Edits to a nanobody designed against archaeal translation initiation factor 1A

Target, archaeal translation initiation factor 1A: MPKKKYKSHEVIEIKDVRVPIEGEVLGVVERMVGNDKLVVNCTDGKTRLARIRGKFKKKVWIRNGDIVLVAPWDFQDDRADIVWRYNEGEVKWLKSRGYLSGLNV

Starting nanobody, numbered sequentially rather than by an antibody scheme: QVQLVESGGGLVQPGGSLRLSCAASRSISSFFSMGWYRQAPGKERESVASHVSFGGTNYADSVKGRFTISRDNAKNTVYLQMNSLKPEDTAVYYCTTLLFDGDPKSWGQGTQVTVSS

Backbone model:
Amino acid sequence: MPKKKYKSHEVIEIKDVRVPIEGEVLGVVERMVGNDKLVVNCTDGKTRLARIRGKFKKKVWIRNGDIVLVAPWDFQDDRADIVWRYNEGEVKWLKSRGYLSGLNV
Amino acid sequence: QVQLVESGGGLVQPGGSLRLSCAASRSISSFFSMGWYRQAPGKERESVASHVSFGGTNYADSVKGRFTISRDNAKNTVYLQMNSLKPEDTAVYYCTTLLFDGDPKSWGQGTQVTVSS
């Protein structure tokens, strides 16, 4: 079977560290505002009011200074959903690959 | 419900200036964000300038250095100073706000800005 030359499936995400895809952006939690809302400073230079859904909130504890992945809302680009929270090892990986440039972290 | 009243639009020559105003029916200290979007004929609505609590001021690249957003908390009013206007700035400009509760954005009715020689 001939080898395919390709941008290749999944090679982009190394060691299970989730990276942004279309419609997603990385950010740092600036401040908690209420139980399910966060102010997130994002790598695209925008600050968004992000929402944690209850199911995700039950699984992880998010704090000021955490690195998160958010999905901005259609037609309300200053709103977003939290889709992932990174642990310390994942943050180090992201930093080493330049994903967090533009954030003051 | 937040009521937003825009003013200051009009017809201006290229290189001219306009100042848009947006008066809000509530204290603007309760807003997560307030700012300006614009929509030109046949184009999608785009963010122009915004002030975001805990996030400072943002500008679209196309207006950076020419437009300045500001606010007067005592008057519950947001301003957009538009300098060095170009024909491509022609659009309906909308004032917008978002409360911390995450309600849908409030929008004004818009004010027309036309830059034409």

All structures and binding changes reported here are computed from modelled interfaces, not measured.

Trial 1. With D101Y in CDR3, recognition of the target is predicted to deteriorate from that of the starting design, which serves as the reference until a variant surpasses it. D101 only grazes target K37, and the tyrosine variant cannot be placed reliably. Losing a negative charge near that lysine or adding a bulky ring could be responsible, but so faint a contact does not settle the cause. D101 stays.

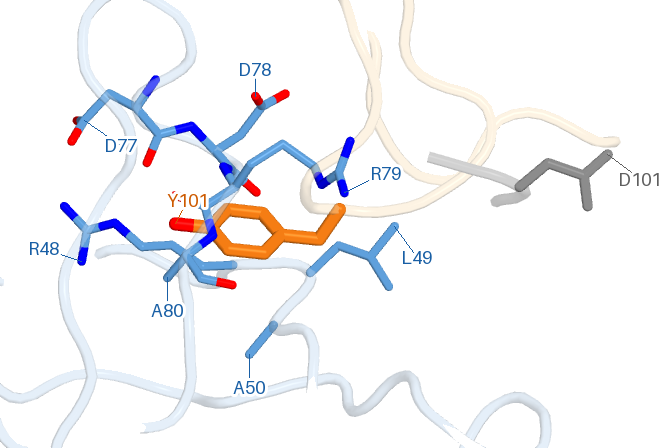
D101Y laid onto the earlier design's pose, with the old side chain in gray, the new one in orange and target residues, including L49, D78 and R79, in blue. Only one of the repeated predictions is pictured each time, with dashes for its possible hydrogen bonds; some don't hold up in repeat predictions, and the text doesn't count them.

Trial 2. Versus the reference, F32Y is predicted to bind worse. F32, in CDR1, rests against target V39, T47, R48 and L49, whereas the variant has no dependable binding geometry. Tyrosine adds only a hydroxyl, which suggests that this largely nonpolar patch lacks either room or a hydrogen-bond partner for it. The edit is dropped.

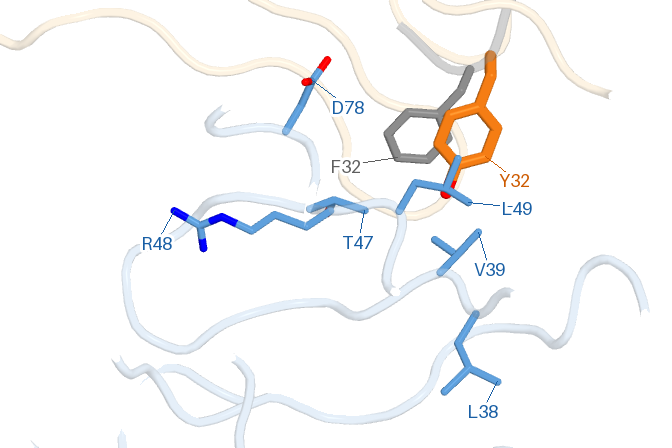
F32Y laid onto the earlier design's pose, near target V39, T47, R48 and L49.

Trial 3. The S53V/G102Y change is computed to be roughly neutral for binding. S53, in CDR2, brushes target V39 and T47, while G102, in CDR3, makes a backbone hydrogen bond to target R79. Such a bond needs no particular side chain and might survive, but the new contacts are uncertain, and the edits could also offset each other. Neither is kept.

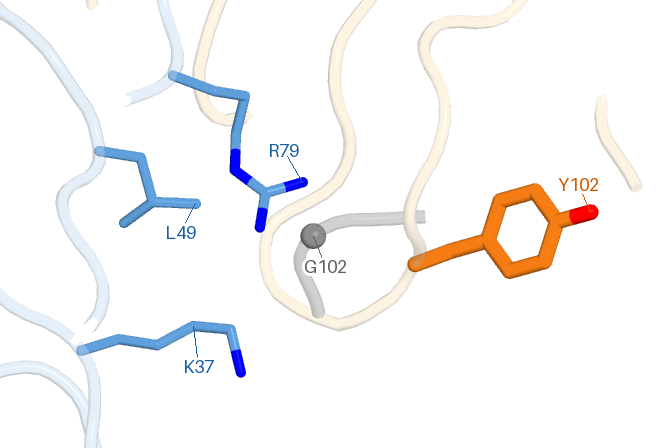
G102Y laid onto the earlier design's pose, near target K37, L49 and R79.

Trial 4. As far as predicted binding goes, M34I/N58K is beneficial. N58, in CDR2, makes only marginal contact with target G45 and K46, whereas K58 hydrogen-bonds to the backbone of G45. Position 34, in CDR1, has no steady target contact as either methionine or isoleucine. The longer reach of lysine plausibly explains the gain, although an internal effect of I34 cannot be excluded. Both edits enter the reference.

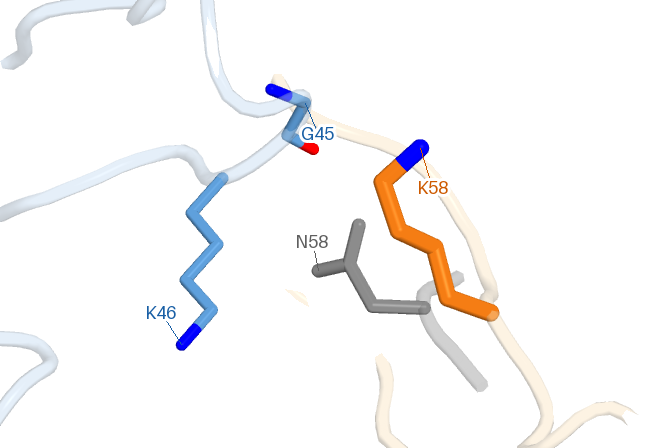
N58K beside target G45 and K46.

Trial 5. Against the reference, F54E/F100V is predicted to leave the nanobody a poorer binder. F54, in CDR2, lies against target E30, R31 and V39, and F100, in CDR3, against target V33. How the variant sits is unresolved. Both edits remove an aromatic ring from the target's strands, and glutamate may also be repelled by E30, so either could account for the loss. Both phenylalanines stay.

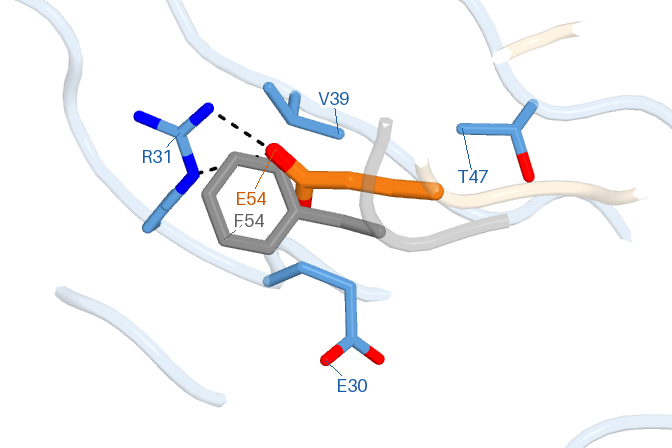
F54E with target E30, R31, V39 and T47.

Trial 6. Should F54Q/G102E be made, recognition of the target is expected to deteriorate sharply. The binder gives up the F54 ring that covers target E30, R31 and V39, along with a flexible glycine that in this reference only skims target R79. Glutamate could in principle pair with that arginine, but no reliable model of the complex shows this. The pair is discarded.

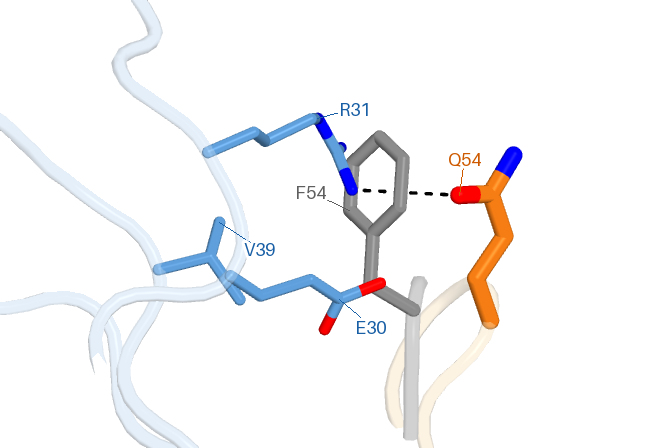
F54Q, from the paired edit, with target E30, R31 and V39.

Trial 7. Versus the reference, F54Q alone is predicted to bind far worse. This edit is therefore sufficient for a large loss without G102E. The glutamine's contacts cannot be assigned, but a flexible polar amide is probably a poor substitute for a flat ring lying on target V39 and the aliphatic parts of E30 and R31. F54 is retained.

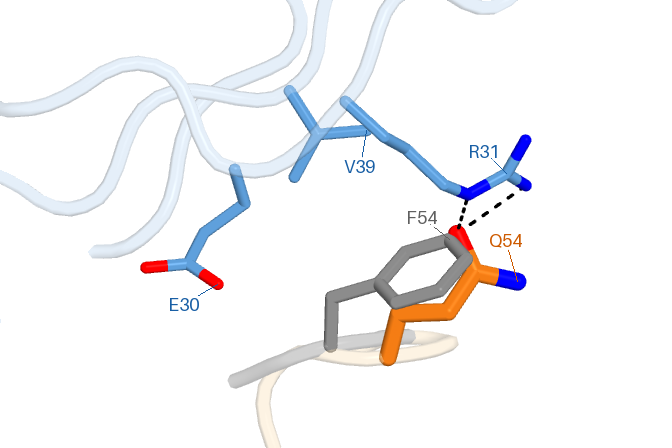
F54Q as a single edit, with target E30, R31 and V39.

Trial 8. The S53K/F54L change severely hurts predicted binding. Before the edits, S53 lightly contacts target V39 and T47, next to the patch covered by F54; afterwards the binding geometry is uncertain. Leucine remains hydrophobic but is smaller and branched, while lysine puts a long, charged chain where a small serine sits. Poorer packing and crowding are both possible, and neither edit is adopted.

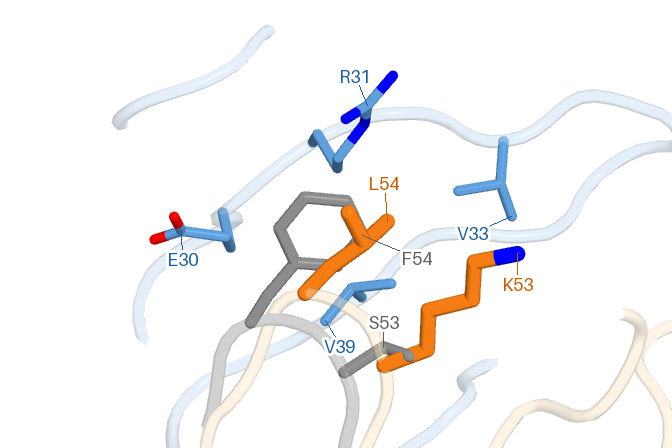
S53K/F54L with target E30, R31, V33 and V39.

Trial 9. For binding the target, F54D/G102S is computed to be strongly detrimental. Aspartate offers little surface to replace the ring on target E30, R31 and V39, and it may bring like charges together at E30. Serine adds a small side chain where G102 just reaches target R79. The variant cannot be positioned with confidence, and the effects of the two edits are not separated. The reference is unchanged.

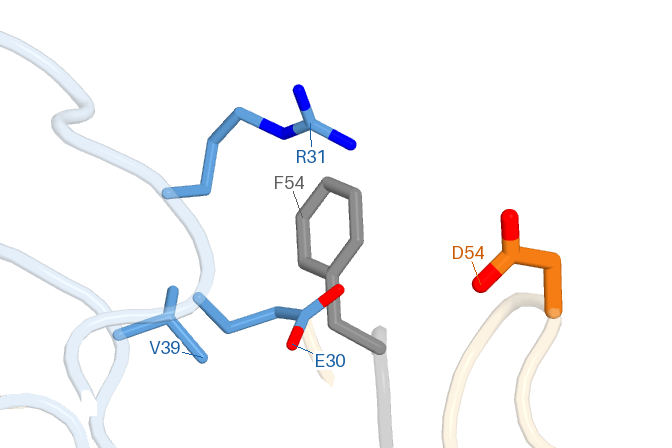
F54D laid onto the earlier design's pose, near target E30, R31 and V39.

Trial 10. Against the reference, F32Y/F54Y is predicted to yield a much poorer binder. Both original rings contact target V39, and each now gains a hydroxyl, with no trustworthy arrangement emerging for the variant. Burying polar groups around that valine may be costly. F32Y is already unfavorable alone, and the larger loss here suggests a further penalty from F54Y, although that edit is not isolated. Both are rejected.

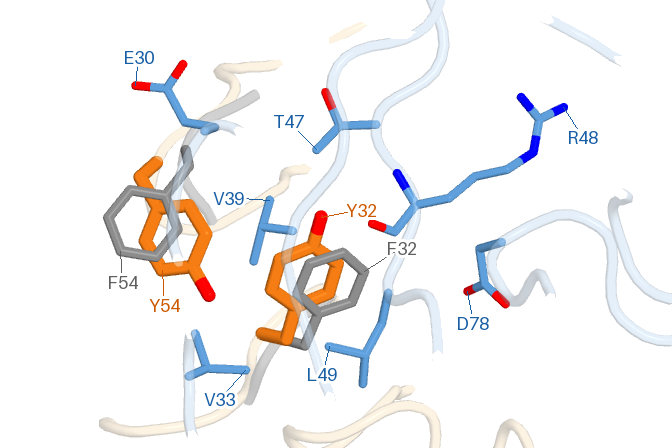
F32Y/F54Y laid onto the earlier design's pose, near target residues including E30, V39, T47 and L49.

Trial 11. With G102S/P104G, recognition of the target is predicted to improve. S102 makes a backbone hydrogen bond to target R79, restoring a contact seen in the starting design, while G104, like the proline before it, only grazes target Q76. Neighboring CDR3 residues also engage: F100 gains a backbone hydrogen bond to target K37, and D103 settles against target W73 and makes a backbone hydrogen bond to Q76. Removing the rigid proline and relocating the flexible glycine may let the loop fit the target more closely. The edits are carried forward together, and neither can be credited alone.

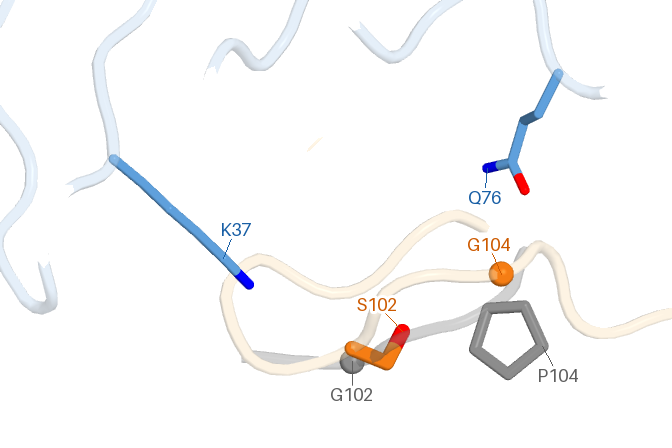
G102S/P104G with target K37 and Q76.

Trial 12. Versus the new reference, F32H/F100M is expected to bind far worse. F32 covers target V39, T47, R48 and L49, and F100 now lies on target V33 and L49 besides bonding to K37 through the backbone. The variant's contacts are undetermined. Histidine is smaller and more polar than phenylalanine, and methionine lacks its rigid flat face, so hydrophobic packing around L49 probably suffers. The pair is not kept.

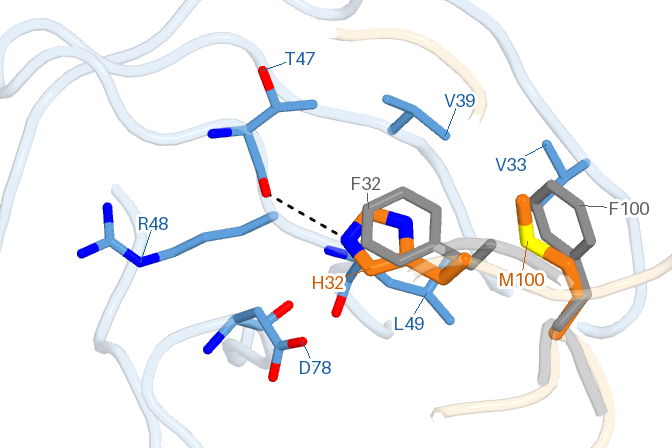
F32H/F100M with target residues including V33, V39, T47 and L49.

Trial 13. The S33V change helps predicted binding. S33, in CDR1, hydrogen-bonds to target D78 in the starting design but scarcely reaches it in the current reference. Valine packs against D78, and binder L98 gains contact with target Q76, although binder D103 loses its backbone hydrogen bond to that residue. Closer packing appears to be worth more here than an underused hydroxyl, even beside a charged target residue. V33 joins the reference.

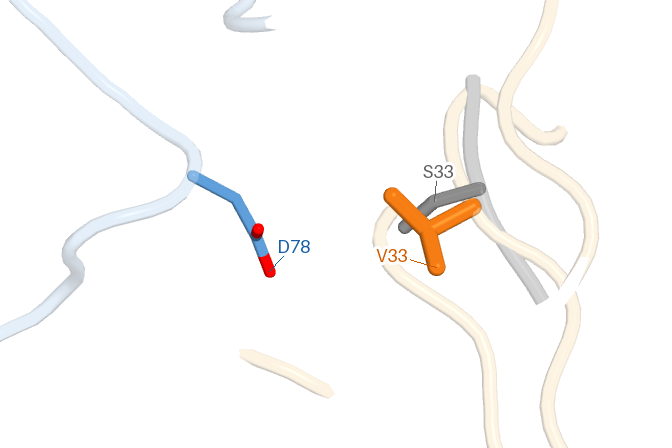
S33V beside target D78.

Trial 14. As far as modelled binding goes, L99N is detrimental. Leucine and asparagine both make only glancing contact with target L49, so direct contacts do not explain the result. The adjacent binder residue L98, however, loses its packing against target Q76, which suggests that L99 helps hold CDR3 in shape. L99 stays.

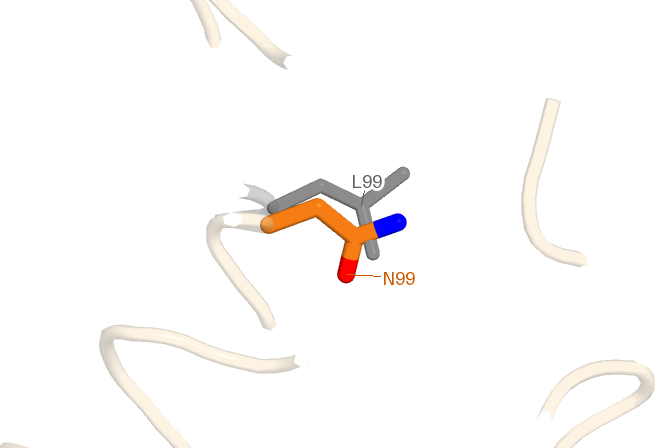
L99N, with no target residue close enough to be drawn.

Trial 15. Against the reference, F54G/S102E is predicted to leave the nanobody a far poorer binder. The ring's packing against target E30, R31 and V39 gives way to faint contacts between G54 and target R31, N41 and T47, while E102 preserves the backbone hydrogen bond to target R79. Binder S53 gains a hydrogen bond to R31, and binder K105 replaces L98 against target Q76. These gains apparently fail to compensate for the missing ring, though a cost from E102 remains possible. Both edits are dropped.

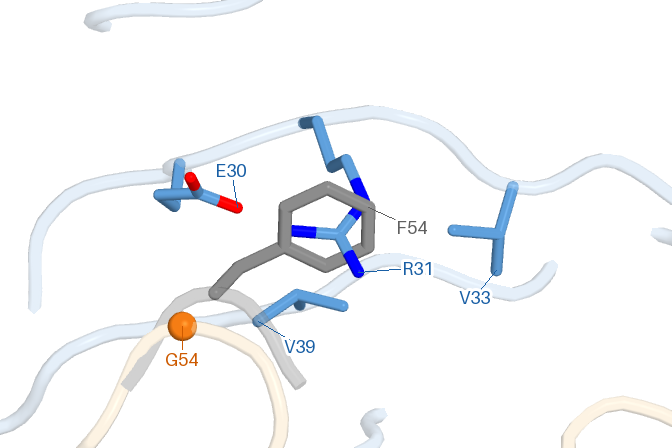
F54G with target E30, R31, V33 and V39.

Trial 16. Should G55N/L98E be made, recognition of the target is expected to deteriorate markedly. G55, in CDR2, lies at the edge of contact with target N41 and T47, while L98 sits against target Q76, D78 and R79. No dependable placement is found for the variant. Glutamate may disrupt the leucine's packing and be repelled by D78 despite the neighboring arginine, and asparagine may strain or crowd CDR2. Neither is carried forward.

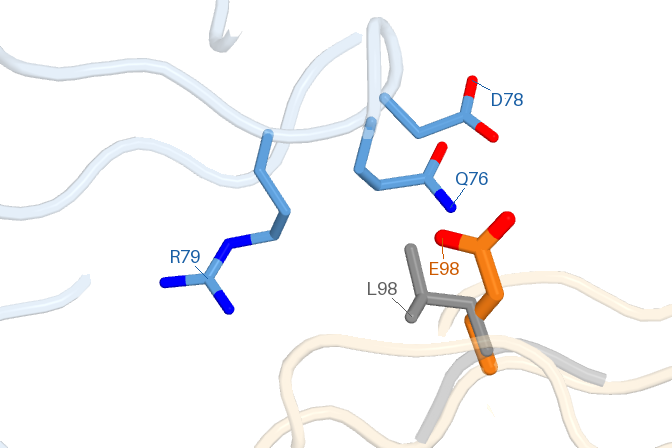
L98E laid onto the earlier design's pose, near target Q76, D78 and R79.

Trial 17. Versus the reference, F54L alone is predicted to bind worse. Leucine packs against the same target residues as phenylalanine, E30, R31 and V39, so the loss is not explained by a missing partner. A broad aromatic face probably covers this patch better than a branched aliphatic chain. F54 is retained.

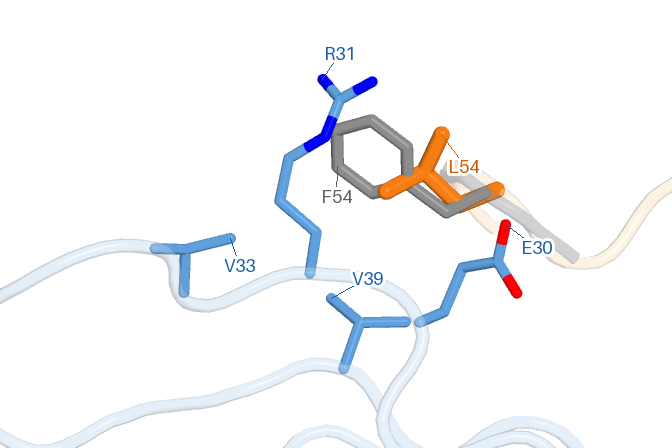
F54L with target E30, R31, V33 and V39.

The best design is that of trial 13, which carries S33V/M34I/N58K/G102S/P104G. It is predicted to bind far better than the starting nanobody, and its interface is modelled with moderate confidence.

Final sequence: QVQLVESGGGLVQPGGSLRLSCAASRSISSFFVIGWYRQAPGKERESVASHVSFGGTKYADSVKGRFTISRDNAKNTVYLQMNSLKPEDTAVYYCTTLLFDSDGKSWGQGTQVTVSS

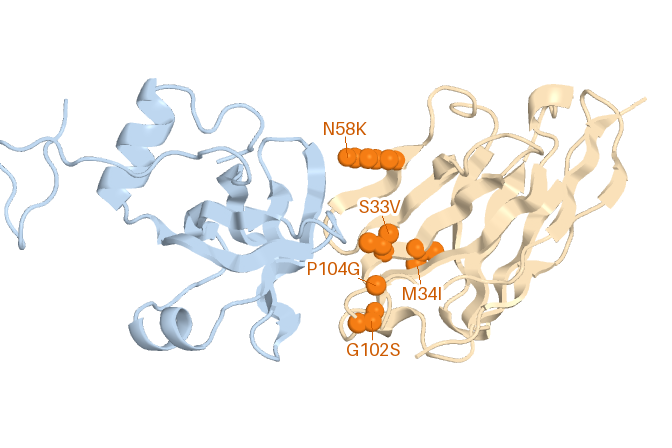
The whole final complex, with the target in pale blue, the binder in pale orange and the side chains that differ from the start as orange spheres.

The predictions favor a binder that lays phenylalanines across the target's strands: F32 on V39, T47, R48 and L49, F54 on E30, R31 and V39, and F100 on V33 and L49. Single edits support this preference at positions 32 and 54, whereas F100 is only ever changed alongside one of them. Nearby, binder V52 rests on target T47, and a long hydrogen-bond donor at position 58, introduced together with I34, reaches the backbone of target G45.

Around target W73 to R79, the predictions favor aliphatic packing from binder V33 and L98, with L99 as likely indirect support. They also favor serine at 102 combined with glycine at 104, in a CDR3 that makes backbone hydrogen bonds to target K37 and R79. Charged side chains complete this region of the final model, with binder D103 lying against target W73 and forming a salt bridge to R79, and binder K105 pairing with target D78. The changes to avoid, on these predictions, are added polarity at 32, a polar, acidic or smaller residue at 54, asparagine at 99 and, on evidence from a paired edit only, an acidic residue at 98.